User: How can a nanobody grip a largely helical surface where greasy side chains lie among charged ones? The target is a bacterial TIGR02436 family protein.

Target sequence: MNNEKRGILLDKSYAFAVRIAKLAKFLRENNEYVLNRQLLRSGTSIGALIREAEYAQSLSDFISKLSIALKEANETNYWISLLYDTDYLDKKMKDSFEKDCNEIIAILITSIKTSKTKVKGKAS

Starting nanobody: QLQLVESGGGLVQAGGSLRLSCTASGSASRLGWFRQGPGKEREFVAYIIIRLDEAYYADSVKGRFTISRDNAKNTLYLQMNSLKSEDTAVYYCAARRNGMKEFDVWGKGTRVTVSS

A model of the two together, with the target as the first chain:
């Protein structure tokens, strides 16, 4: 992953974590006390794992950490959809949070794919 | 008891601008604007989620309308730019109180007429 793409991924995932933390507070204010915790955990874990990957001990470890971040991003989309289907989010909110999450997913997928190509090129 | 009072409606030429105001007597989780054109159903225009400080807009007004707040005056604004004849409507301020599923408090509305 080049420096520009890495910088974009770090910035987007942190901005998303801030949005998610505020959304969790909003949900609590609107009497949602259970699902907001799941959303908060998964949505903020994405950026945390991306930050951990910067200190990965190998390319394989790097792929593993980004793959976990990707799983957390996919789980976050699940919670967003569930909160929408249970009337805690409207469609505009759902679409906005999903858009940010999907941008992060796209970058993660590309970064993992590129890194796996490098691992394959070294193994026989 | 939460009350909403709109003002700022009027007659304006196409391409012009107008700013609507809505003064609230209390707090809500969400404040917004809806409109009802002649012979049409009431439609969503824009709202702001207070906790998030994030605004959301209908596609038909995105880029032309801007929601803002003055917390000291407890007032919500709708800045309407590049107005079109299809923006002609009665504009309603609305609030969704904490814990409510729908917008449950409505103002009486302010009329906006965009002349060609």
């Amino acid at each position: 992953m080049n420096n520009e793409k890495r910088g974009i991924l770090l910035d987007k995932s942190y901005a998303f974590a801030v949005r998610i933390a505020k959304l969790a507070k909003f949900l609590r204010e609107n009497n949602e006390y259970v699902l907001n915790r799941q959303l908060l955990r998964s949505g903020t874990s994405i950026g945390a794992l991306i930050r951990e990957a910067e200190y990965a001990q190998s390319l394989s470890d790097f792929i593993s950490k980004l793959s976990i971040a990707l799983k957390e991003a996919n789980e976050t989309n699940y919670w967003i959809s569930l909160l929408y289907d249970t009337d805690y989010l409207d469609k505009k909110m759902k679409d906005s949070f999903e858009k940010d999450c999907n941008e992060i997913i796209a970058i993660l997928i590309t970064s993992i794919k590129t890194s796996k190509t490098k691992v394959k090129g070294k193994a026989s | 008891q939460l009350q909403l009072v709109e003002s700022g409606g009027g007659l304006v030429q196409a391409g012009g601008s107008l700013r609507l105001s809505c003064t609230a007597s209390g707090s809500a989780s969400r404040l917004g604007w809806f409109r009802q054109g002649p012979g049409k159903e009431r439609e969503f225009v824009a709202y702001i989620i207070i906790r998030l400080d994030e605004a959301y807009y209908a596609d038909s007004v995105k880029g032309r309308f801007t929601i803002s707040r003055d917390n000291a005056k407890n007032t919500l604004y709708l800045q309407m730019n590049s107005l079109k004849s299809e923006d002609t409507a009665v504009y309603y301020c609305a609030a969704r109180r904490n814990g409510m599923k729908e917008f449950d408090v409505w103002g009486k509305g302010t009329r906006v007429t965009v002349s060609s």

Model: It has to cover the nonpolar atoms while leaving the charges either paired or in water. Every structure and binding verdict here comes from computation, with nothing measured. Numbering runs sequentially along each chain, without an antibody scheme. Each candidate is compared with the template, the best design so far.

User: What does L52F do in the binder's CDR2 loop?

Model: It ranks worse. Neither this candidate nor the starting design docks with confidence, so contacts cannot explain the cost of the larger, aromatic side chain.

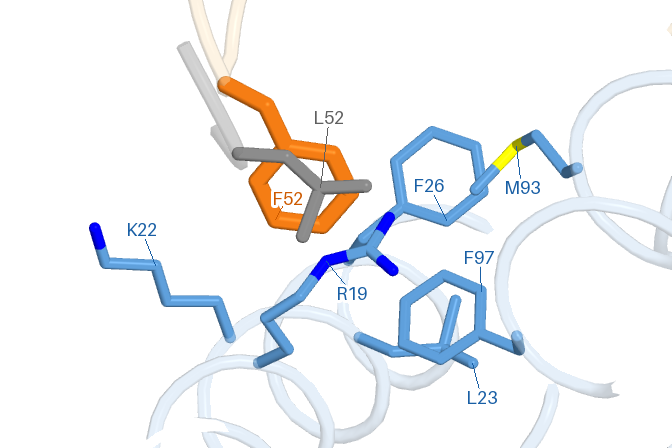
L52F near target Lys22, Leu23, Phe26 and Phe97, with the old side chain gray, the new one orange and target residues blue. Throughout, dashed lines are the polar contacts of just the one model drawn; the text goes by what most predictions agree on, which may be fewer bonds.

User: And removing that side chain with L52G?

Model: Predicted binding is reduced. The pose stays uncertain, but together the two results suggest that leucine's intermediate size suits this position.

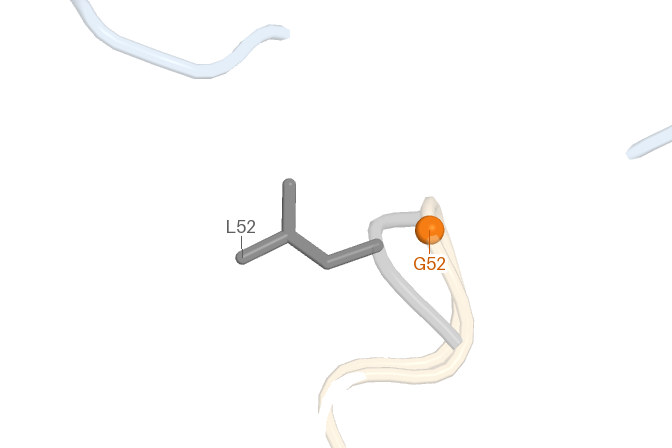
L52G, with the old binder laid onto the new pose and no target residue close enough to draw.

User: What about I49M, earlier in CDR2?

Model: The mutation is computed to be unfavorable. Methionine is longer and more flexible than isoleucine, though no reliable pose shows whether that matters.

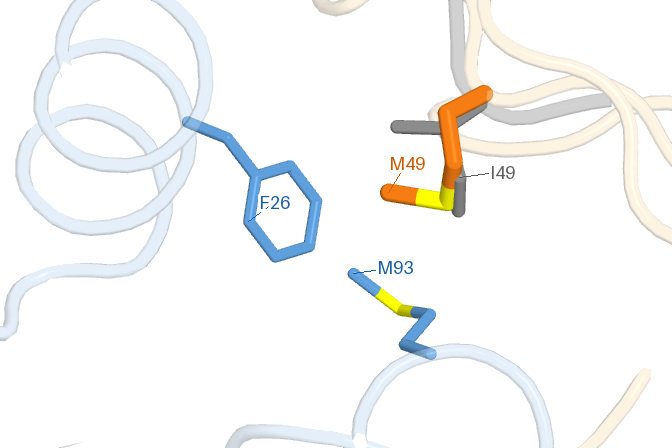
I49M beside target Phe26 and Met93.

User: How does Y56L fare, just past CDR2?

Model: It is predicted to weaken binding. Leucine keeps nonpolar character but gives up the ring and hydroxyl, and the docking remains unresolved.

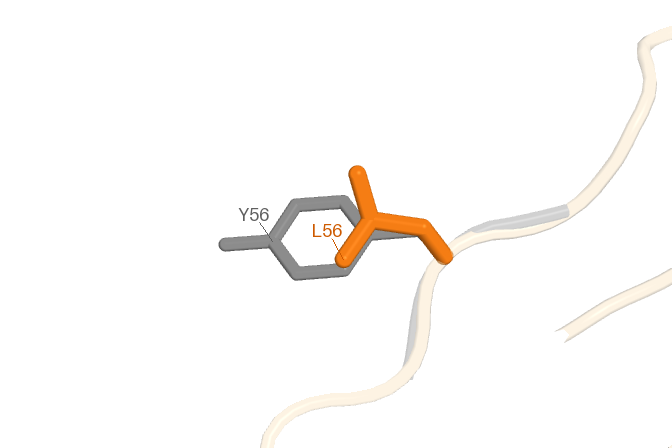
Y56L, with the old binder overlaid on the new pose and no target residue in range.

User: And the polar alternative, Y56N?

Model: This candidate also ranks worse. There are no trustworthy contacts to compare, but both replacements may miss tyrosine's broad ring.

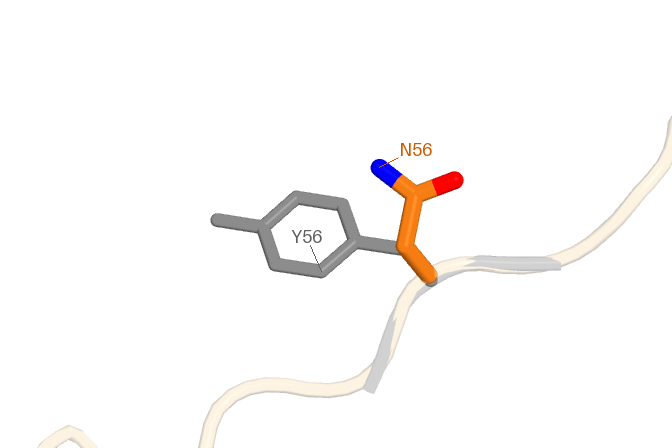
Y56N, with the old binder superimposed on the new pose and no target residue nearby.

User: What happens with I49L?

Model: It is predicted to destabilize the complex. The pose is uncertain, but leucine, like methionine, lacks isoleucine's branch next to the backbone, which may be the useful feature.

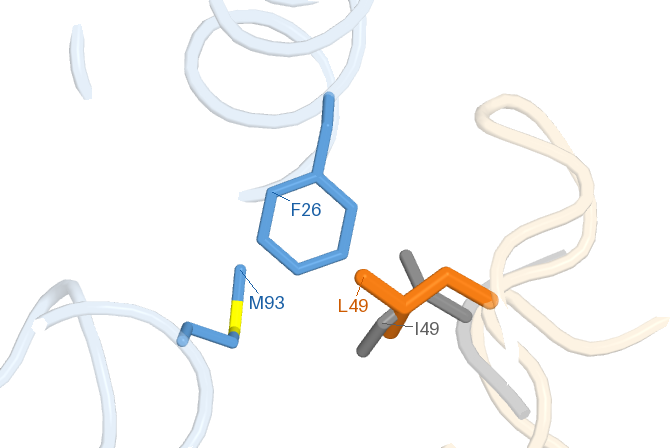
I49L alongside target Phe26 and Met93.

User: What about Y47V, on the strand leading into CDR2?

Model: Predicted binding is reduced. Neither version is placed reliably. In related designs that are, binder Tyr47 hydrogen-bonds to target Asp90, which a valine side chain cannot do.

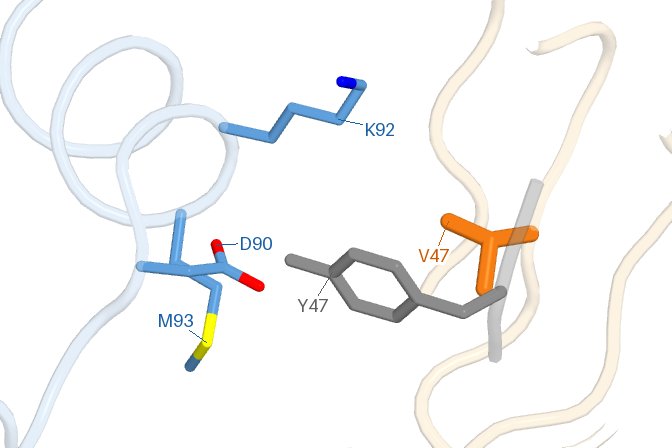
Y47V with target Asp90, Lys92 and Met93.

User: What does R51A do within CDR2?

Model: Predicted binding is essentially unchanged, and the template keeps arginine. No dependable contacts explain this, but the long, positive side chain seems dispensable in this background.

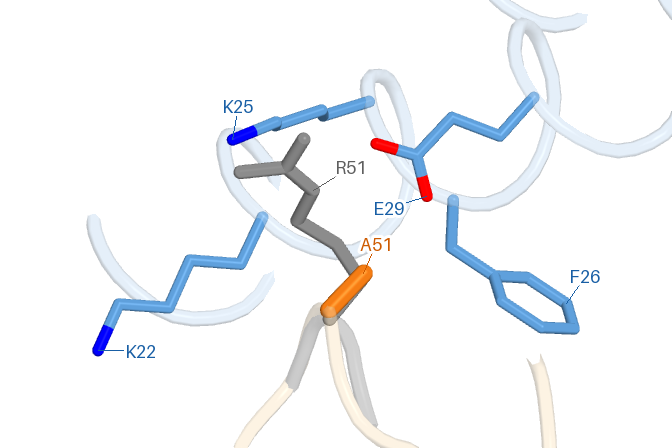
R51A near target Lys22, Lys25, Phe26 and Glu29.

User: And reversing a CDR2 charge with E54R?

Model: That is computed to be unfavorable. Both poses are doubtful, although confidently modelled relatives pair binder Glu54 with target Arg19. Arginine might turn that attraction into repulsion.

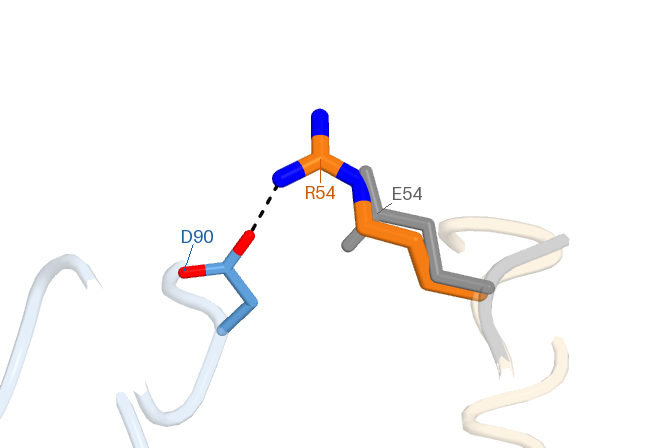
E54R and target Asp90, with the old binder laid onto the new pose.

User: How does M100V fare in CDR3?

Model: It ranks better and becomes the template. The complex now has a confident pose, with binder Val100 resting against target Phe26, Tyr88 and Leu89. Compact valine plausibly fits this nonpolar patch more easily than a long, flexible methionine.

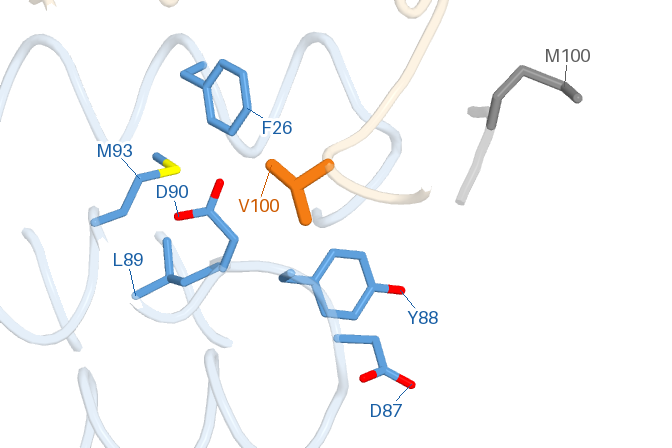
M100V near target Phe26, Tyr88 and Leu89, with the old binder overlaid on the new pose.

User: On that template, what does Y56R do?

Model: It ranks far worse. Binder Tyr56 lies against target Lys92 and Met93, and with arginine the docking becomes uncertain. Losing the ring may hurt, as with leucine and asparagine, and a positive charge beside that lysine could add to the cost.

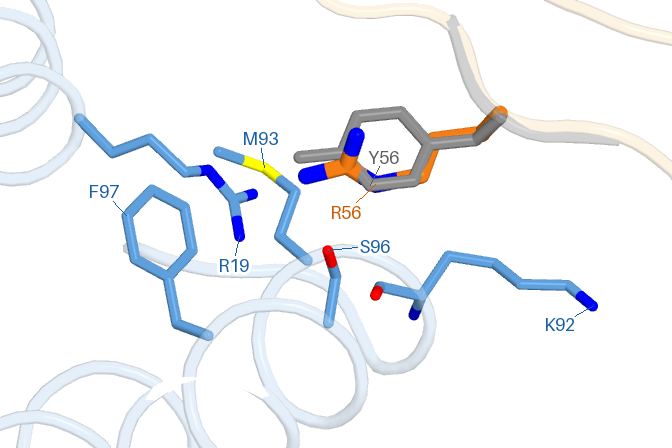
Y56R laid onto the earlier design's pose, near target Lys92, Met93 and Ser96.

User: What about R51K, which keeps the charge?

Model: It is predicted to weaken binding. Binder Arg51 touches target Lys25, Phe26 and Glu29, forming a salt bridge with the glutamate despite the like charge of Lys25. The lysine candidate has no settled pose, so charge alone appears insufficient. Since alanine makes little difference in the starting design, arginine's value may depend on the background.

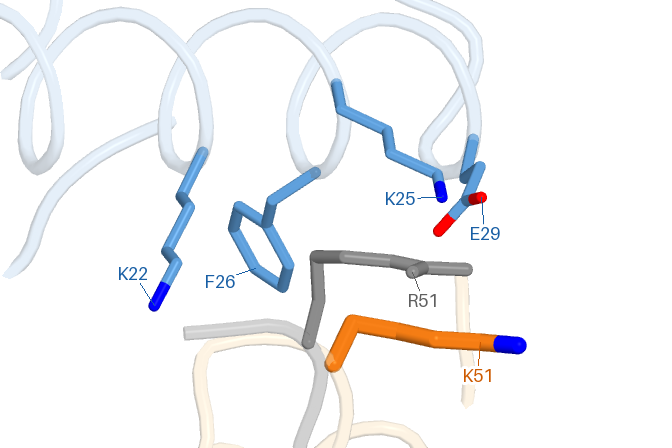
R51K beside target Lys22, Lys25, Phe26 and Glu29.

User: And R51P?

Model: Predicted binding is sharply reduced. Proline cannot reproduce arginine's salt bridge, and the binder is no longer placed with confidence. Given the neutral alanine result, proline's restriction of the loop backbone may be part of the reason.

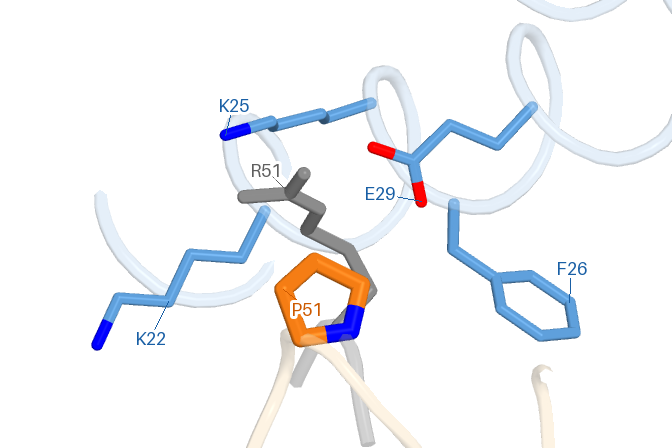
R51P with target Lys22, Lys25, Phe26 and Glu29.

User: What does I49V do?

Model: It is predicted to stabilize the complex, and joins M100V in the template. Binder Val49 meets target Phe26 and Met93 just as isoleucine does, while binder Ser29 gains a hydrogen bond to target Asn30. Unlike methionine and leucine, valine keeps the branch next to the backbone, and its smaller size may let the binder settle differently.

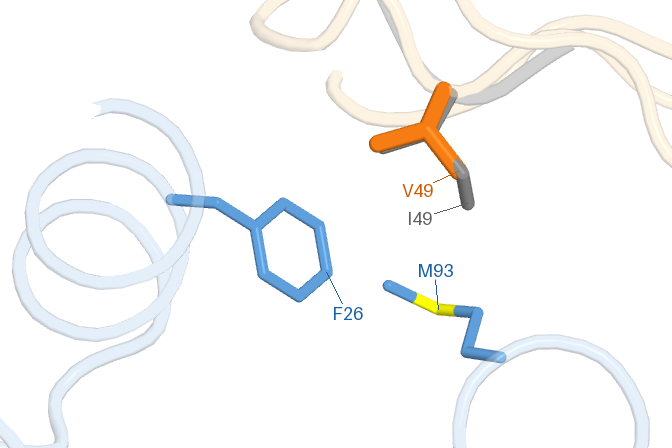
I49V next to target Phe26 and Met93.

User: How about S29Q in CDR1?

Model: Predicted binding is improved, and the mutation is carried forward. Binder Gln29 keeps the hydrogen bond to target Asn30 and also reaches target Phe26. Binder Val100 regains packing against target Phe26, Tyr88 and Leu89. The longer side chain may allow the polar bond and that packing to coexist.

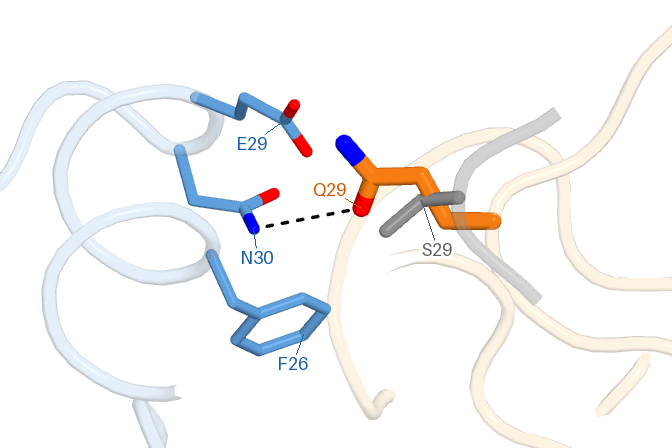
S29Q near target Phe26, Glu29 and Asn30.

User: What happens with R96A, near the start of CDR3?

Model: The candidate ranks better and becomes the template. Neither arginine nor alanine touches the target consistently, and binder Gln29 loses its contact with target Phe26, so the contacts do not explain the gain. An effect on loop shape or overall charge is possible.

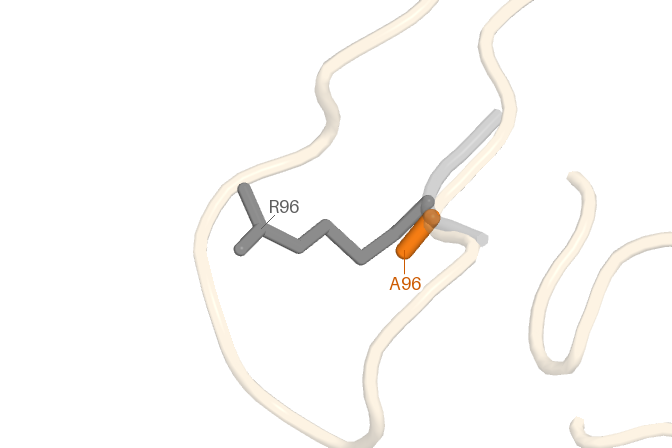
R96A, with no target residue close enough to draw.

User: Which design comes out best overall?

Model: S29Q/I49V/R96A/M100V, which ranks far better than the start and has a confidently predicted interface.

Its sequence: QLQLVESGGGLVQAGGSLRLSCTASGSAQRLGWFRQGPGKEREFVAYIVIRLDEAYYADSVKGRFTISRDNAKNTLYLQMNSLKSEDTAVYYCAAARNGVKEFDVWGKGTRVTVSS

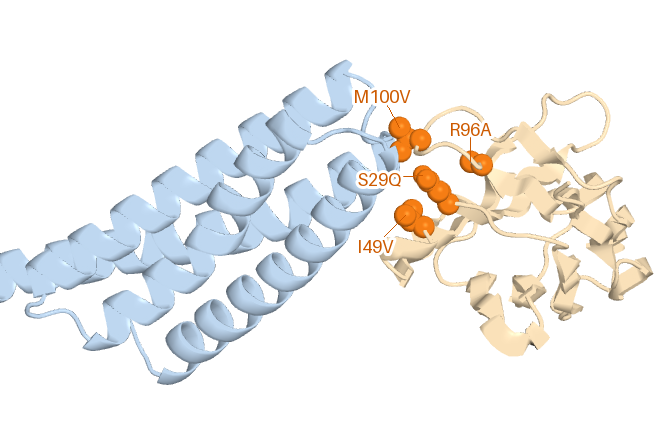
The whole final complex, with the target pale blue, the binder pale orange and the side chains of S29Q/I49V/R96A/M100V as orange spheres.

User: What does this target want from a binder?

Model: The predictions favor a nonpolar core of well-sized side chains around target Phe26 and Met93. Binder Val49 touches both, and binder Val100 covers target Phe26, Tyr88, Leu89 and Asp90. Binder Leu52 lies against target Lys22, Leu23, Phe26 and Phe97. Aromatic rings extend the contact, with binder Tyr56 on target Lys92, Met93 and Ser96, and binder Phe44 on the same lysine.

Around that core they favor complementary polar groups. Binder Arg30, Arg51, Glu54 and Asp59 form modelled salt bridges with target Asp90, Glu29, Arg19 and Lys92, respectively. Binder Tyr47 hydrogen-bonds to target Asp90, and binder Gln29 to target Asn30. No candidate tests binder Arg30, Phe44 or Asp59, so their importance is less certain.

On the binder, the predictions prefer alanine to arginine at 96 and valine to methionine at 100. They disfavor methionine or leucine at 49, phenylalanine or glycine at 52, lysine or proline at 51, charge reversal at 54, and giving up the tyrosines at 47 and 56.